Client: A lone tyrosine is the only aromatic residue in my site on the heavy-metal-associated domain-containing protein from Micromonospora endolithica. This is the target sequence: MCTSETSCGCATSADTAGSATSAPDGIRTTYTVSGMTCGGCAKSVSGYISALAGVTGVEVNVTDGAVTVTSDAALETAEVRSAVEQAGYQLVS

And this is my starting minibinder: SPPPAEAERFIWIVIRVNADNARRRIRRIIREGGGREAIRRVAERVRRFIYRRAREIFGRNIPPRIRRAIERAIRELLRLQ

This is the structural model for those sequences.
């Protein structure tokens, strides 16, 4: 019963990957992120990407290392890369 | 009551990420011969966005050091000419 009040590493592989797609409006772009050494790190990546302007949704698939970003405008890869690197990971195109 | 430390850390992330991206956009505008109006537009959009996020976290009582950091970041963007 991990109440995610803090950014703990209680990431279950059964993340809610489907619920983030309830509003498919906008541009969906999928990035591959490496360096996620614990399942709980997905929340950190999601936080940094969510900090970007224009982002309306972030879905992280820890199993695949895939991050799907929904935005109201096309995002520059350099901006996403910077956010991912600031979170402590690497963007792999 | 004071905001949680995690929420305050998040606003610093918002400031850093969005100021850095705006700086990149402004440098591109300058390289392409763009003028102050285009630069001001980018800076104002970023300022509005960051303050929206800060209000979501702190409500009406945004800490003075956070407000100062936001305004400093915007001032520096406007100085990139």
């Amino acid at each position: 019963m991990c109440t995610s009040e803090t950014s703990c590493g209680c990431a279950t592989s059964a993340d809610t990957a489907g619920s983030a797609t309830s509003a498919p409006d906008g541009i969906r772009t999928t990035y591959t992120v490496s360096g996620m050494t614990c399942g709980g790190c997905a929340k950190s990546v999601s936080g940094y990407i969510s900090a970007l302007a224009g982002v309306t949704g972030v879905e992280v698939n820890v199993t695949d290392g895939a991050v799907t970003v929904t935005s109201d405008a096309a995002l520059e890869t350099a901006e996403v890369r910077s956010a991912v690197e600031q979170a402590g990971y690497q963007l792999v195109s | 009551s004071p905001p949680p430390a995690e929420a305050e850390r998040f606003i610093w992330i918002v400031i850093r990420v969005n100021a850095d991206n705006a700086r990149r956009r402004i440098r591109r505008i300058i390289r392409e011969g763009g003028g102050r109006e285009a630069i001001r537009r980018v800076a104002e959009r970023v300022r509005r966005f960051i303050y929206r996020r800060a209000r979501e976290i702190f409500g009406r009582n945004i800490p003075p050091r956070i407000r100062r950091a936001i305004e400093r970041a915007i001032r520096e963007l406007l100085r990139l000419q």

How do they fit together?

Consultant: Every structure and outcome here is computed, and none is measured in the laboratory. That tyrosine is the target's Tyr48, on a helix with Gly47, Ser50 and Ala51, followed by a loop holding Leu52 and Ala53. Glu76 leads into another target helix bearing Ala78, Glu79, Ser82 and Gln86. The binder's first helix lies across both regions, and its second reaches the area around the loop. Each round is compared with the parent, the best design so far.

Client: What does F10M do, in the binder's first helix?

Consultant: Predicted binding is improved. Phe10 rests on the target's Gly47 and Ala51, whereas Met10 has no lasting contact. Elsewhere, binder Arg16 gains a hydrogen bond to Tyr48, and binder Val17 now packs against Tyr48 and Ala51. Replacing the rigid ring with a flexible chain may let the helix settle better. Met10 is carried forward.

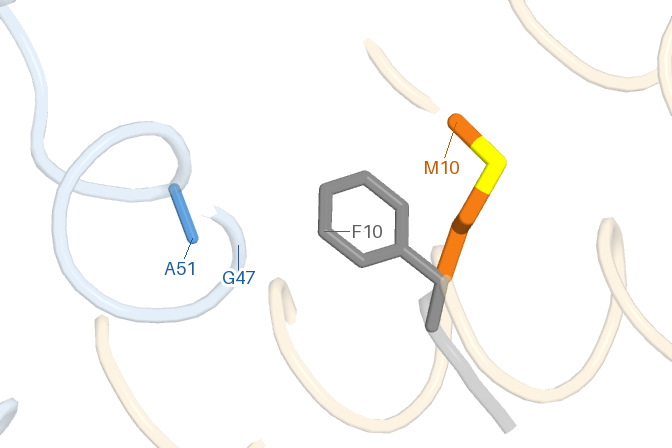
F10M is shown with target Gly47 and Ala51, with the old side chain gray, the new one orange and target residues blue. These views use one predicted model apiece and draw its polar contacts as dashes; the discussion ignores those that don't recur across predictions.

Client: And D20N, further along that helix?

Consultant: This improves predicted binding. Asp20 hydrogen-bonds to the target's Ser82, while Asn20 lies against Gln86 instead. The two side chains are similar in size, so the benefit may come from shedding a negative charge that faces a target helix bearing acidic residues. Asn20 joins the parent.

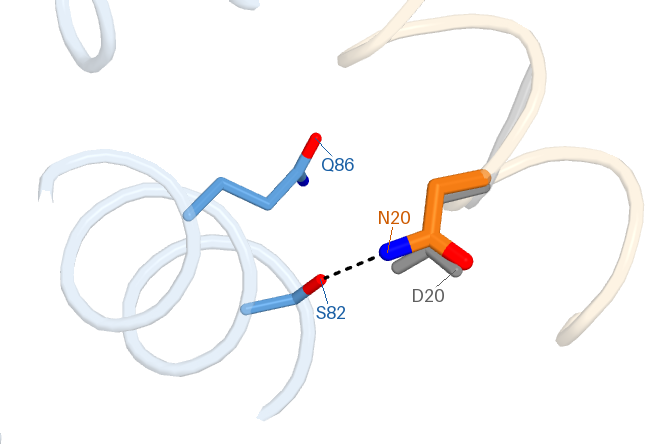
D20N is shown with target Ser82 and Gln86.

Client: Next door, what about N21H?

Consultant: Predicted binding is greatly reduced. The binder's Asn21 packs against target Glu79, but with histidine the complex cannot be modelled reliably, so there are no new contacts to interpret. The ring may need more room than this spot offers. Asn21 stays.

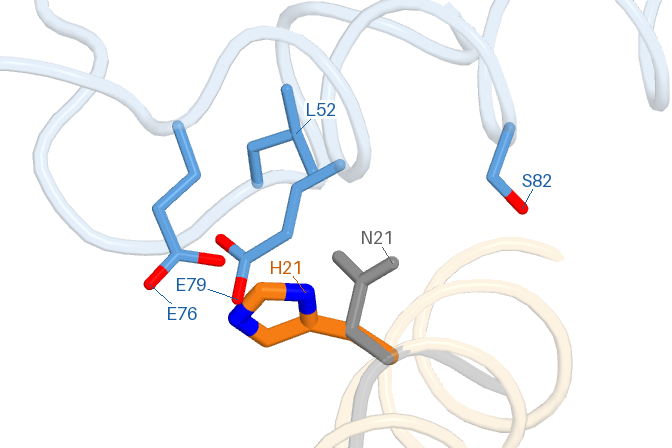
N21H is overlaid on the parent's pose, with target Leu52, Glu76, Glu79 and Ser82.

Client: How does the pair N20H/R53W fare?

Consultant: Together they reduce predicted binding sharply. In the parent, Asn20 leans on target Gln86, and Arg53, in the binder's second helix, only grazes Ser50 and Ala51. The variant has no dependable placement. Both substitutions introduce rings that might be hard to accommodate, but either could be responsible, and neither is kept.

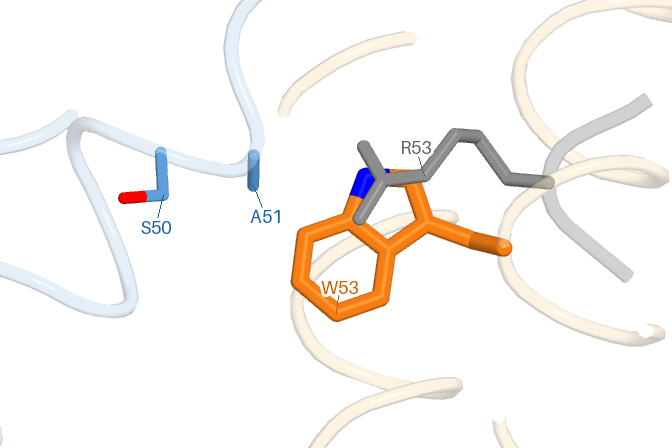
R53W is shown with target Ser50 and Ala51.

Client: What happens with R28Y, late in the first helix?

Consultant: There is a large reduction in predicted binding. The binder's Arg28 forms a salt bridge with target Glu76, and Tyr28 finds no stable contact to replace it. A neutral ring cannot supply arginine's charge pairing, which probably helps hold this end of the helix. The parent retains Arg28.

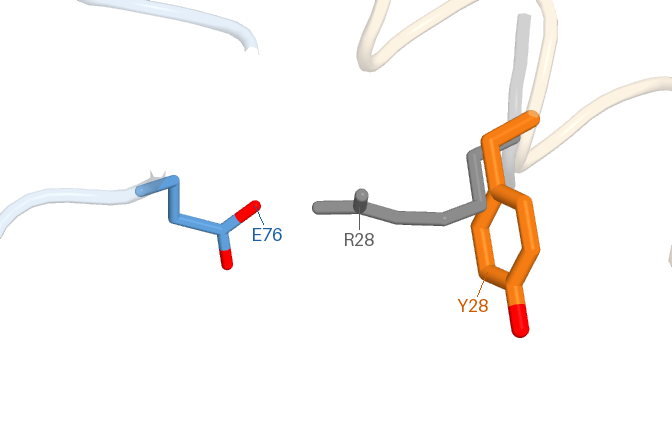
R28Y is shown with target Glu76.

Client: And F49Y, in the second helix?

Consultant: Predicted binding comes out improved. In the parent, Phe49 packs against target Ala53. Tyr49 packs against both Leu52 and Ala53, and hydrogen-bonds to the backbone of Ala51 and Leu52. Backbone groups are often left exposed where a helix ends, so the added hydroxyl plausibly finds ready partners while the ring still covers the loop. Tyr49 is adopted.

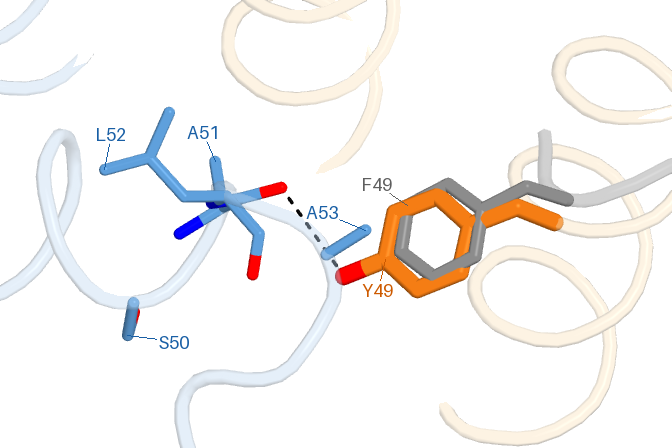
F49Y is shown with target Ser50, Ala51, Leu52 and Ala53.

Client: Back in the first helix, what does V14S do?

Consultant: It leaves predicted binding much reduced. The binder's Val14 sits against target Ala51, a close nonpolar contact, and with serine the binder's position becomes uncertain. Serine is smaller and polar, so it probably covers the alanine's methyl group poorly. Val14 remains.

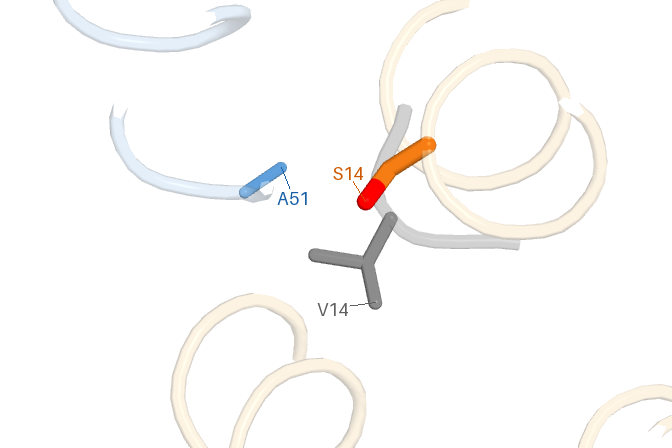
V14S is shown with target Ala51.

Client: What about N18D/N21M?

Consultant: Predicted binding is heavily reduced. Binder Asn18 hydrogen-bonds to the backbone of target Ala51, and Asn21 packs against Glu79; the variant gives no trustworthy arrangement. Aspartate lacks the amide that can donate to a backbone carbonyl, and methionine is longer than asparagine. Either could matter, and both are discarded.

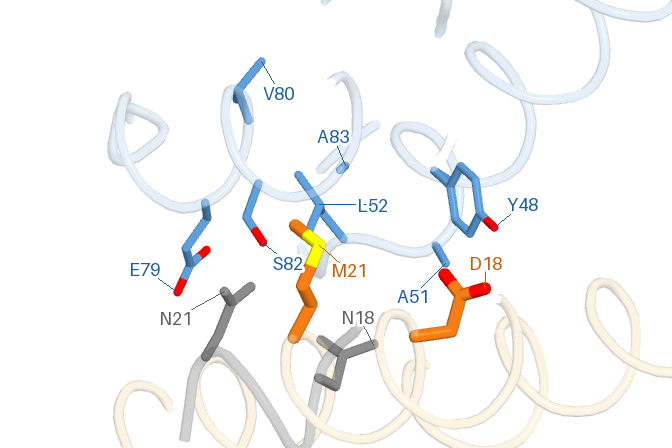
N18D/N21M is shown with target Tyr48, Ala51, Leu52, Glu79, Val80, Ser82 and Ala83.

Client: And N18Y/R53E?

Consultant: This pair greatly reduces predicted binding. In the current parent, Asn18 and Arg53 hydrogen-bond to the target backbone, at Ala51 and Ser50 respectively. The variant cannot be placed with confidence. Tyrosine may be too bulky, and glutamate reverses the charge and cannot donate as arginine does, but their effects are inseparable here. The parent stands.

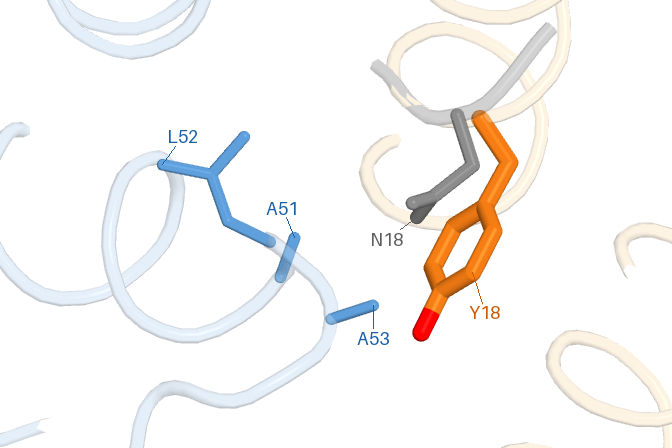
N18Y is overlaid on the parent's pose, with target Ala51, Leu52 and Ala53.

Client: Suppose the pair is N18Y/R28Q?

Consultant: Again, predicted binding is far reduced, with no reliable model of the complex. The substitutions replace the binder residues that hydrogen-bond to target Ala51 and form the salt bridge with Glu76. Glutamine is polar but uncharged, so it cannot restore that bridge. Both tyrosine pairs fare badly, though neither isolates N18Y, and nothing is carried forward.

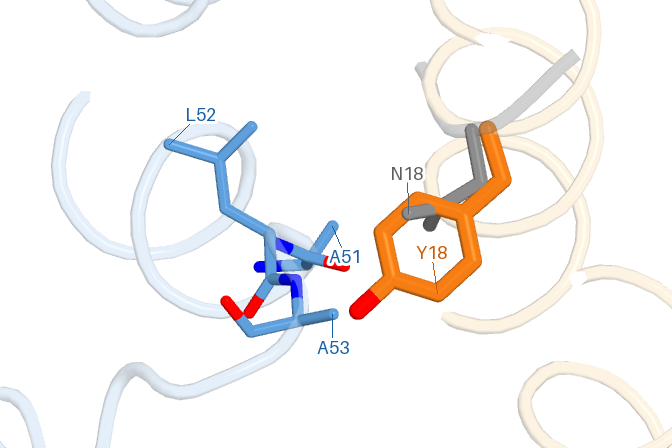
N18Y from the N18Y/R28Q pair is overlaid on the parent's pose, with target Ala51, Leu52 and Ala53.

Client: What does N18G do by itself?

Consultant: Predicted binding is reduced by a wide margin, and the binding arrangement is unresolved. Glycine has no side chain to reach the backbone of target Ala51, and it also tends to destabilize helices. This single substitution implicates position 18 directly, and losing the asparagine's hydrogen bond would fit every variant there. Asn18 is retained.

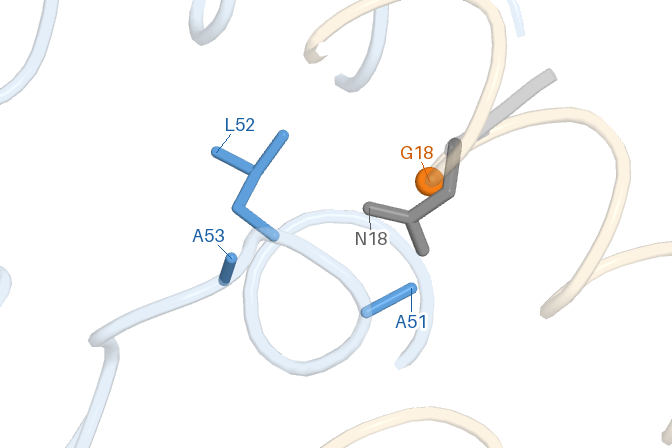
N18G is shown with target Ala51, Leu52 and Ala53.

Client: How about R79N, in the binder's third helix?

Consultant: Predicted binding is essentially unchanged. Neither the arginine nor the asparagine makes a persistent contact with the target, which likely explains the indifference. With nothing gained, the binder keeps Arg79.

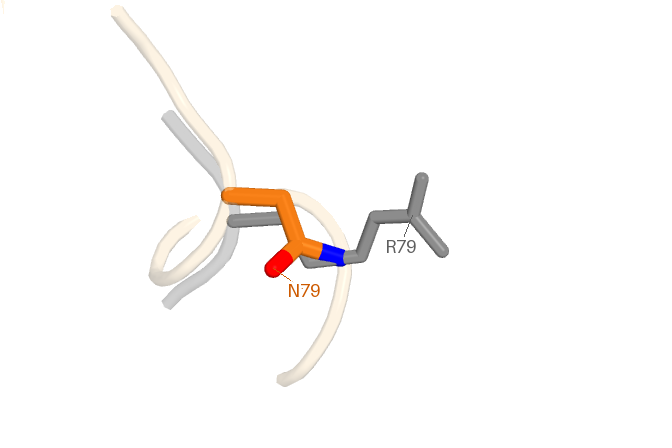
R79N is shown with no target residue close enough to be drawn.

Client: And P3S/N20V?

Consultant: The pair gives improved predicted binding. Binder position 3, in a loop near the start of the chain, has no regular target contact as proline or serine. Asn20 hydrogen-bonds to target Gln86 in this parent, whereas Val20 merely brushes Ser82 and Gln86. The contacts do not explain the gain, and neither substitution can take sole credit. Both enter the parent.

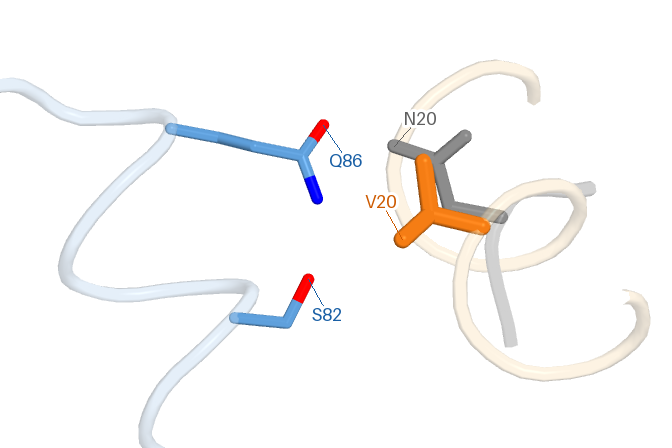
N20V is shown with target Ser82 and Gln86.

Client: What comes of N21Y?

Consultant: A steep reduction in predicted binding. The binder's Asn21 still packs against target Glu79, while the tyrosine variant has no credible placement. Histidine, tyrosine and methionine, the last only as part of a pair, all exceed asparagine in size and all accompany large losses. That suggests a tight space, and Asn21 stays.

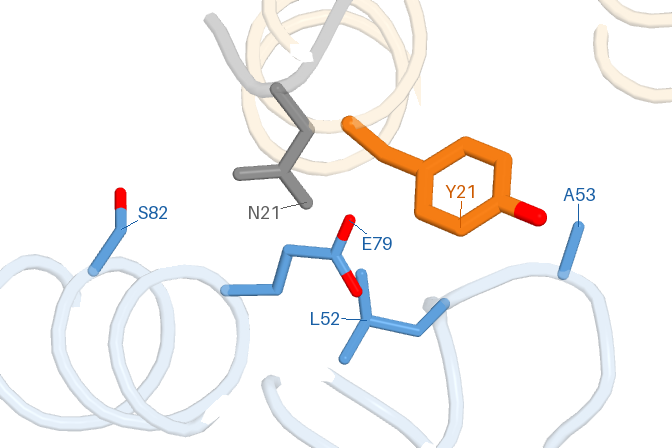
N21Y is shown with target Leu52, Ala53, Glu79 and Ser82.

Client: What about I13N, in the first helix?

Consultant: Predicted binding is strongly reduced. The binder's Ile13 lies against target Tyr48, and with asparagine the fit becomes too uncertain to describe. An aromatic ring offers a broad surface for a branched hydrocarbon, and a polar amide is probably a poor replacement. Ile13 is kept.

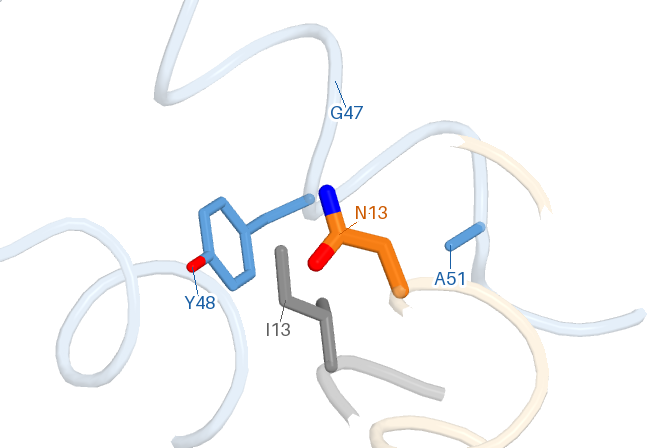
I13N is shown with target Gly47, Tyr48 and Ala51.

Client: And V17H, one turn along?

Consultant: Here predicted binding is severely reduced. Binder Val17 nestles among target Tyr48, Ala51 and Leu52, and the histidine variant yields no dependable complex. A larger, more polar ring probably fits this nonpolar cluster badly. Val17 stays in the parent.

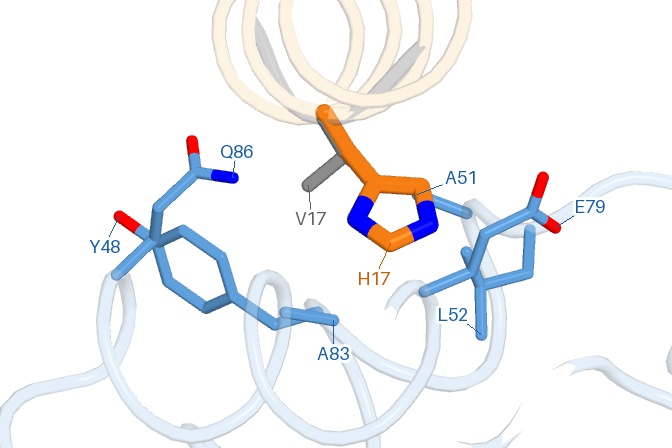
V17H is overlaid on the parent's pose, with target Tyr48, Ala51, Leu52, Glu79, Ala83 and Gln86.

Client: Which design is best overall?

Consultant: The one carrying P3S/F10M/D20V/F49Y relative to the start, with position 20 reached by way of asparagine. Its predicted binding is greatly improved over the starting design, and its interface is modelled with confidence. Its sequence is: SPSPAEAERMIWIVIRVNAVNARRRIRRIIREGGGREAIRRVAERVRRYIYRRAREIFGRNIPPRIRRAIERAIRELLRLQ

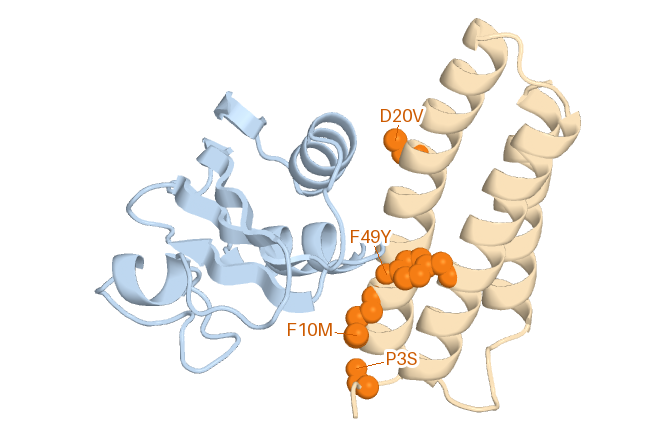
The whole final complex is shown with the target pale blue, the binder pale orange and the side chains that differ from the start as orange spheres.

Client: So what does this target want from a binder?

Consultant: The predictions favor a compact nonpolar center, with binder Ile13, Val14 and Val17 covering target Tyr48, Ala51 and Leu52. Around it they favor side chains that hydrogen-bond to the target backbone: Asn18 to Ala51, and Tyr49 to Ala51 and Leu52. Binder Arg53 similarly reaches Ser50, though it is never changed alone.

On the acidic side, they favor a small Asn21 against target Glu79 and a positive Arg28 paired with Glu76. Binder Arg25 also forms a salt bridge with Glu79, Arg24 packs against Ala78, and Arg16 hydrogen-bonds to Tyr48 while touching Gln86, but none of those three is varied.

Methionine is preferred to phenylalanine at binder position 10, and neutral asparagine or valine to aspartate at 20. What the predictions disfavor is polar side chains at 13, 14 or 17, extra bulk at 21, and giving up either the asparagine at 18 or the positive charge at 28.